A nanobody against the sulfurtransferase subunit TusB

One phenylalanine on a strand of TusB offered a binder two kinds of grip: a ring to lean on and a backbone to pair with. Around it, on this gammaproteobacterial protein, lay a leucine-bearing helix, an arginine-bearing loop and a cluster of aspartates.

The target sequence: MGALHIVSRGGFAPSSLATCLRFLHPGDVLLLVDAAVEAAVHGSPGARQLAALPAGVTVRVLVSSLLEAGSAGRRLIKGAEFVDFDGFVDLADACTTSVSWG

The starting nanobody: QVQLVESGGGLVQAGDSLRLSCAASGRTFSTASNGWFRQALGKEREFVAVILRRDGRTYYTDSVKGRFTISRDNAKNTVYLQMNSLKPEDTAVYYCARGERRYYSSNYFQELFDYWGQGTQVTVSS

Modelled complex:
């Protein structure tokens, strides 16, 4: 299992997400939490940034963060998948390392 | 196999309160997220409230914040939705839902729920 990249802030370049995207390798997991979850919402400005993700990078969105942002009724970009808090702990244990951005 | 049964719906006047119940039976485990969704005539089913597994954090759609409260009695395997200050816009069929997984191969929130009730009608008149 690759590295777990945790991004907690939203926004456009220069941004934590934009910076993180430059360091992703195949097999890595991109986990969006807090304000960053908006980047995974279908049709969002941040979703265009995610279109350039390397093949083999998994995008996960923390359920509680999406709920906090009020976006539960909105569909995520294709390929993005939900994880709850217990699933986040499982990811952190399974990945070789964790890196926080933001 | 889990079965969910809603009760407590009905016809009420604007400003009234109503409490919905969702009883779970069958093979139930204490580690589940429970939600309420609603579907008004001619509209898509929408998220109303959720109580997350384990820590019991609650979240609400904006239009019901401060008026609705989700709660859970694990000993009775029952989830409640207390609906105060009801408005005509709250008129809908209300569904309870239960999700037991940590990971989801889905990009849409309501697909996180594995089990759904039959629905109970709530009608709020002026």
């Amino acid at each position: 299992m690759g590295a777990l990249h945790i991004v907690s802030r939203g926004g456009f370049a220069p941004s934590s997400l934009a910076t993180c995207l430059r360091f992703l390798h195949p097999g890595d997991v991109l986990l969006l939490v807090d304000a960053a979850v908006e980047a995974a919402v279908h049709g969002s400005p941040g979703a265009r940034q995610l279109a350039a993700l390397p093949a083999g990078v998994t995008v996960r969105v923390l359920v509680s963060s999406l709920l906090e942002a009020g976006s539960a009724g909105r569909r995520l970009i294709k390929g993005a998948e939900f994880v709850d808090f217990d699933g986040f702990v499982d990811l952190a244990d399974a990945c070789t390392t964790s890196v926080s951005w933001g | 196999q889990v079965q969910l049964v809603e009760s407590g719906g009905g016809l009420v006047q604007a400003g009234d309160s109503l409490r919905l119940s969702c009883a779970a039976s069958g093979r139930t485990f204490s580690t589940a997220s429970n939600g309420w969704f609603r579907q008004a005539l001619g509209k898509e089913r929408e998220f109303v409230a959720v109580i997350l597994r384990r820590d019991g954090r609650t979240y609400y759609t904006d239009s019901v914040k401060g008026r609705f409260t989700i709660s859970r009695d694990n000993a009775k395997n029952t989830v409640y939705l207390q609906m105060n200050s009801l408005k005509p816009e709250d008129t809908a069929v209300y569904y309870c839902a239960r999700g037991e997984r940590r990971y989801y191969s889905s990009n849409y929130f309501q697909e996180l729920f594995d089990y759904w009730g039959q629905g109970t009608q709530v009608t709020v008149s002026s």

Residues are numbered sequentially along each chain, not by an antibody scheme. All structures and effects on binding came from computational prediction, not measurement. Each trial altered the current lead, initially the starting nanobody, and was compared with it.

The first trial, R102→S in CDR3, left predicted binding about the same. Serine gave up a salt bridge to target D90 but kept the backbone hydrogen bond to D84 and the contact with D86, suggesting that the charge was dispensable. The substitution was not kept.

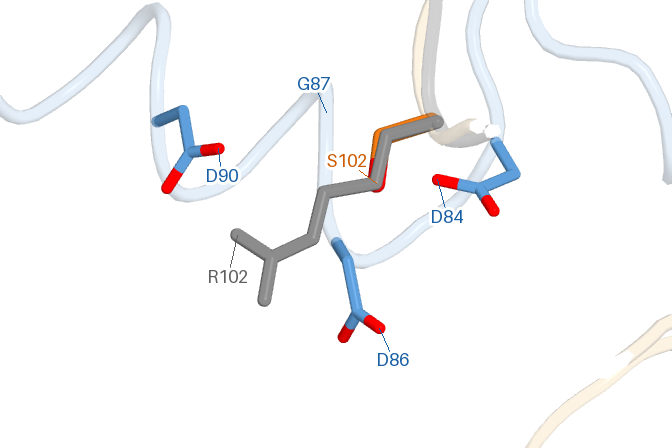
R102→S near target D84, D86 and D90, with the old side chain gray, the new one orange and target residues blue. Only one of the repeated predictions is pictured each time, with dashes for its possible hydrogen bonds; the text counts only contacts that most of the models share.

N107→H, also in CDR3, underperformed in silico. Asparagine had nestled against the target's R75 and L76, hydrogen-bonding to both. Histidine retained the backbone pairing with L76 but otherwise touched only K78, and binder R102 lost its bond to D84. The compact amide probably suited this loop better than a ring.

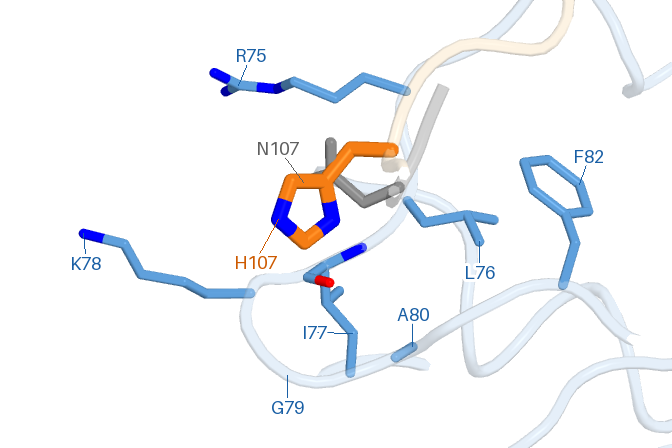
N107→H beside target R75, L76 and K78.

Pairing N107→A with F109→L in CDR3 brought a predicted loss. Alanine held only the backbone bond to target L76, while leucine still reached L67 and A72 as phenylalanine had. The missing amide was a plausible cause, though the leucine could have contributed.

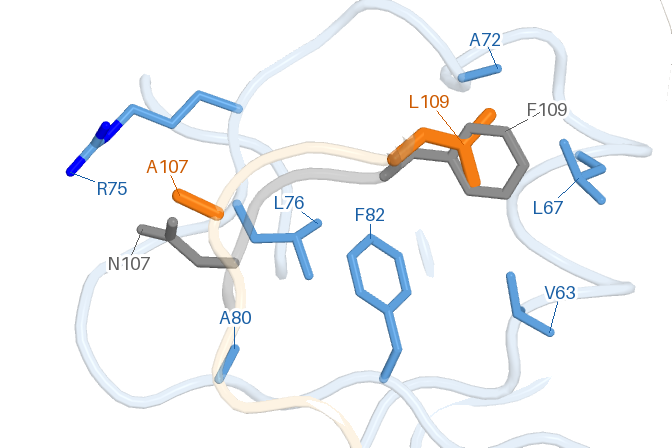
N107→A and F109→L with target L67, A72, R75 and L76.

S106→D made no appreciable difference in silico and was dropped. Both side chains merely grazed target A80, E81 and F82, so this CDR3 position seemed too peripheral for the added charge to matter.

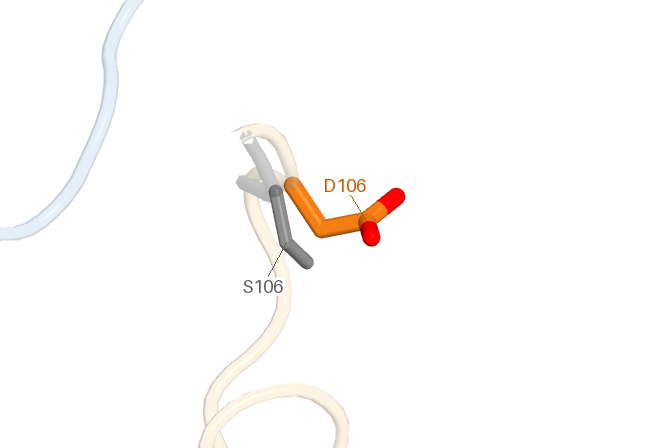
S106→D, with no target residue close enough to be drawn.

With Y59→K in CDR2 came a large predicted loss. Tyrosine had rested on the target helix at L67 and E68. Lysine might have been expected to pair with that glutamate, yet no reliable complex emerged. A broad ring may have covered the helix better than a flexible, charged chain.

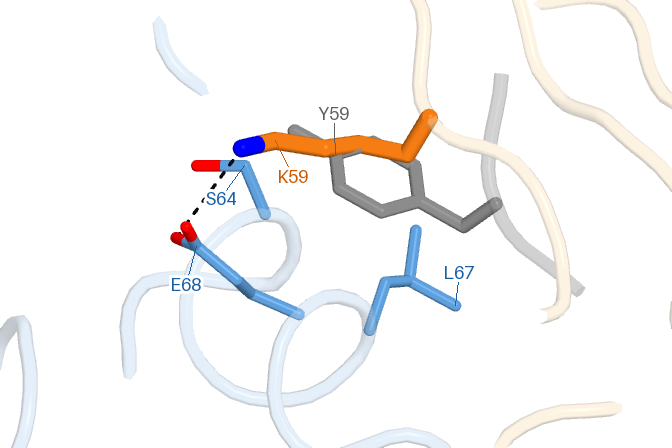
Y59→K beside target S64, L67 and E68.

Y59→S together with Y104→L in CDR3 underperformed badly in silico. Serine touched target L67 but no longer E68, and framework residue F47 slipped off L67. Leucine preserved Y104's backbone bond and packing with target F82. That pointed toward position 59, without separating the two substitutions.

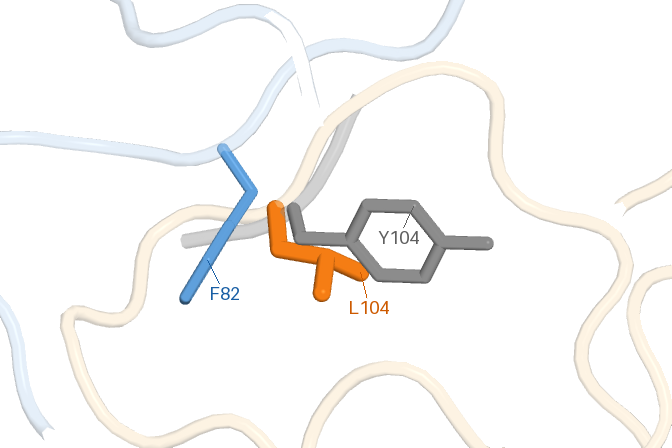
Y104→L against target F82.

F109→Y was neutral in silico, and the current lead stayed. The ring still lay on target L67 and A72, apparently with room for a hydroxyl. Nearby, binder Y103 lost its bond to G87 and its packing on L91, and Y104 its packing on F82, at no evident cost.

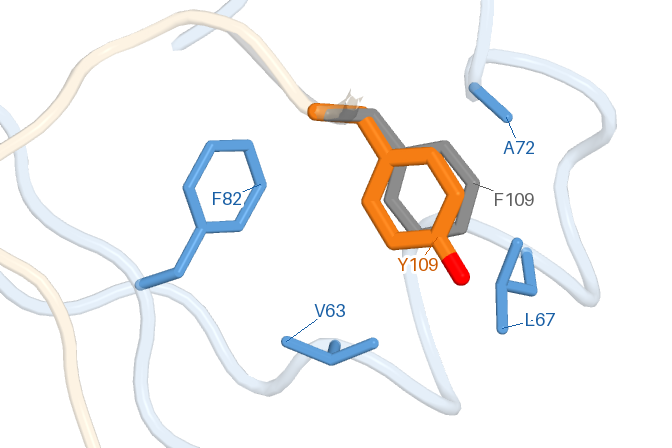
F109→Y among target V63, L67, A72 and F82.

Combining R53→N in CDR2 with Y108→P in CDR3 produced a large predicted loss and no trustworthy binding pose. Arginine had formed salt bridges with target D84 and D86, and tyrosine had leaned on R74 and R75. Removing the charge or constraining the loop with proline could each have been responsible.

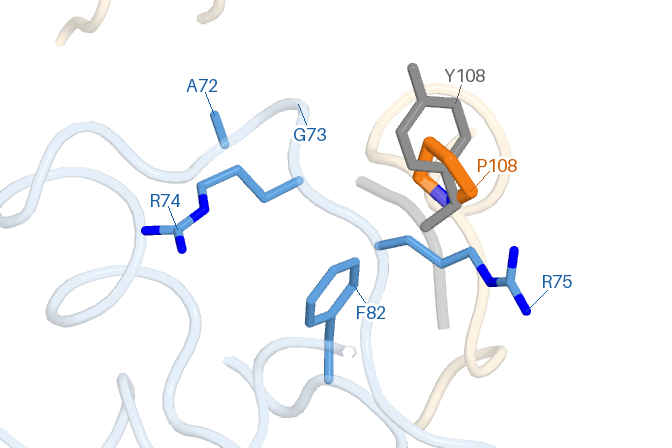
Y108→P near target R74 and R75.

The triple substitution Y59→R, R102→F and L112→Y also underperformed by a wide margin in silico. The complex could not be modelled with confidence. Besides replacing the ring on target L67 and the arginine at D90, it put a bulkier residue where CDR3's L112 had fitted against V63 and F82. Their separate effects remained unknown.

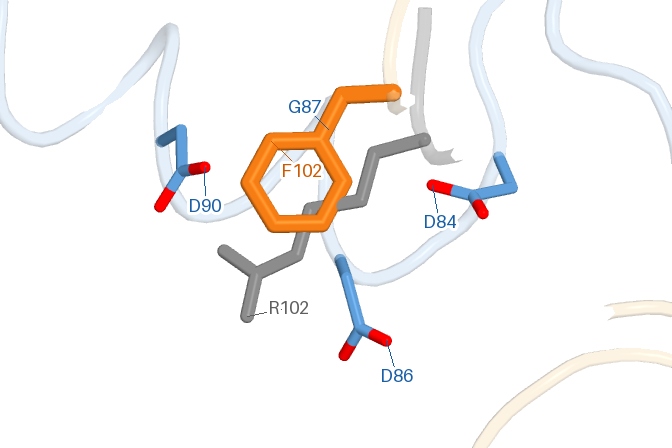
R102→F near target D84, D86 and D90.

V50→I with R54→H, both in CDR2, outperformed the current lead in silico. Isoleucine kept valine's contact with target L67, while histidine stayed on F85 and let go of D86, salt bridge included. Binder Y108 gained a hydrogen bond to R75 and F109 reached F82, although F47 left L67. Better nonpolar fit may have outweighed the lost ion pair. Both substitutions were carried forward.

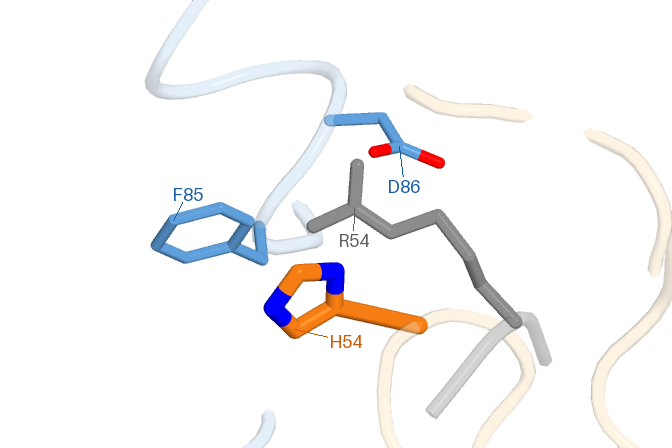
R54→H beside target F85 and D86.

Y59→M, S105→R and Y108→V together gave a predicted loss. Methionine covered target L67 and E68 and added S64, while CDR3 position 105 remained at the fringe of E81. Valine abandoned tyrosine's packing and hydrogen bond with R75. That was the clearest missing contact, though methionine may also have been a poor stand-in for a ring.

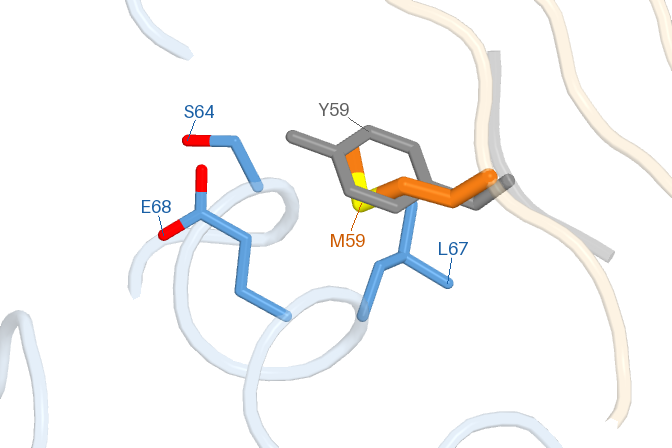
Y59→M against target S64, L67 and E68.

Y103→F in CDR3 yielded a predicted gain and joined the current lead. The ring kept its place among target R60, V83, G87, D90 and L91, losing only the hydrogen bond to G87's backbone. In this partly nonpolar pocket, burying a hydroxyl may have cost more than the bond repaid.

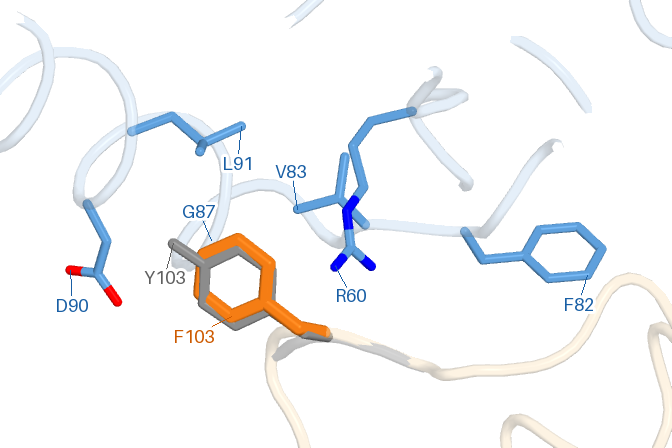
Y103→F among target R60, V83, G87, D90 and L91.

F109→D underperformed severely in silico, leaving no credible pose. Phenylalanine had covered target L67, A72, G73 and F82. A carboxylate there would probably have shed its water without finding a partner, a problem that the tolerated tyrosine largely avoided.

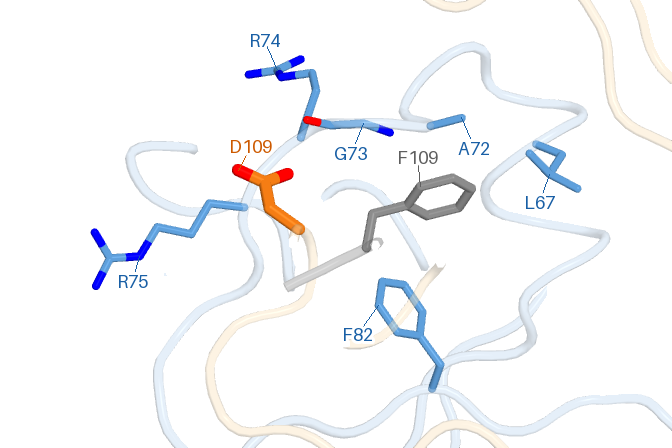
F109→D near target L67, A72, G73 and F82.

R102→S, tried on the updated lead, again changed little in silico and was set aside. Serine lost the D90 salt bridge and the packing on D86 and G87, but added a hydrogen bond to target D84 alongside the backbone one. The main chain once more seemed the useful part.

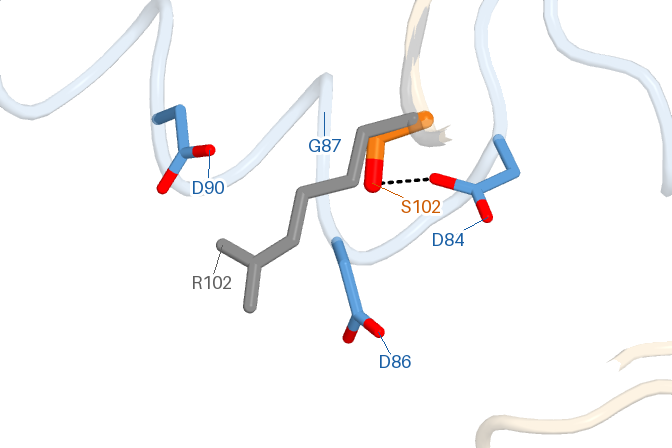
R102→S with target D84, D86, G87 and D90.

The CDR3 trio R101→S, S106→G and L112→I outperformed the current lead in silico, and all three were kept. Positions 101 and 106 stayed marginal to the target, isoleucine met V63 and F82 just as leucine had, and binder F109 lost G73. These contacts did not explain the gain.

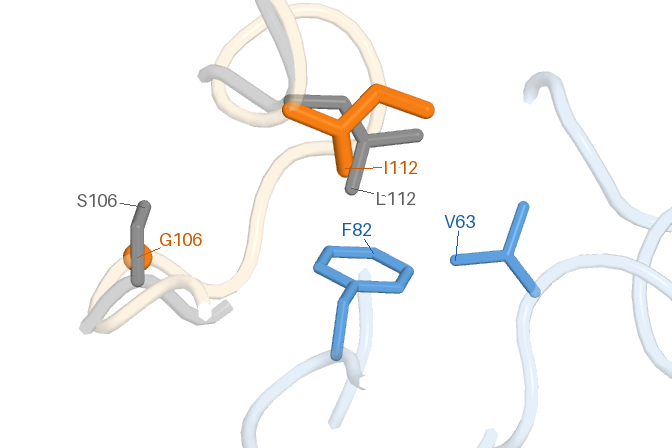
L112→I and S106→G with target V63 and F82.

Y104→H with F109→Y led to a large predicted loss. Histidine kept the backbone pairing and packing with target F82, but the backbone bond to R60 disappeared. Tyrosine at 109 held L67 and A72 but lost F82, and binder L52 left S64. Since F109→Y alone had been neutral, suspicion fell on histidine, though that earlier test used a different lead.

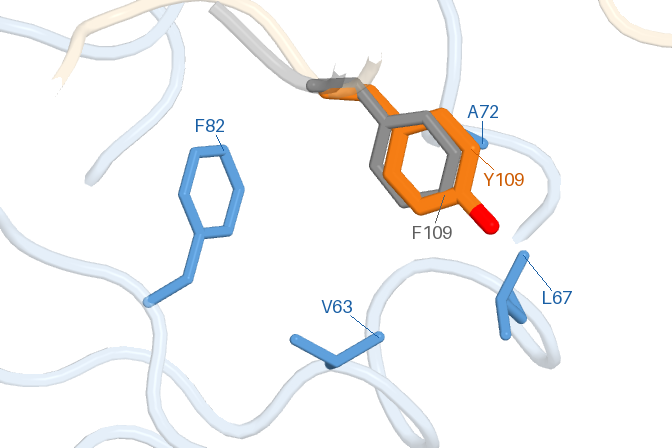
F109→Y with target V63, L67, A72 and F82.

The best design carried V50→I, R54→H, R101→S, Y103→F, S106→G and L112→I. It far outperformed the starting nanobody in silico, with a confidently modelled interface in which binder R57 and Y59 also made polar contacts with target E68.

Its sequence: QVQLVESGGGLVQAGDSLRLSCAASGRTFSTASNGWFRQALGKEREFVAIILRHDGRTYYTDSVKGRFTISRDNAKNTVYLQMNSLKPEDTAVYYCARGESRFYSGNYFQEIFDYWGQGTQVTVSS

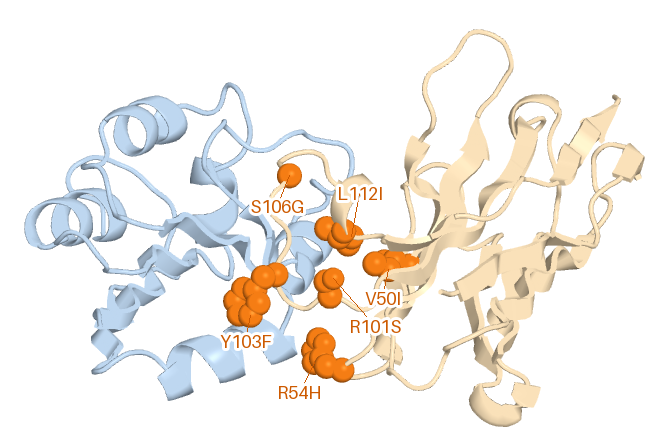
The final complex, with the target pale blue, the binder pale orange and side chains that differ from the start as orange spheres.

Overall, the predictions favored nonpolar cover for the target's V63, L67, A72 and F82, supplied by tyrosine at binder position 59, an uncharged ring at 109 and aliphatic side chains at 50 and 112. The pocket by target V83 and L91 preferred phenylalanine to tyrosine at 103. Backbone bonds from binder 102, 104 and 107 anchored CDR3 to target D84, F82 and L76, with the small amide of N107 favored beside R75. Y104, Y108 and R53 looked worth keeping, though none was tested alone.

The salt bridges from binder 54 and 102 appeared optional, and 106 tolerated different small residues. The predictions argued against lysine at 59, aspartate at 109 and histidine at 107, and more broadly against trading a ring on the L67 patch for a charge.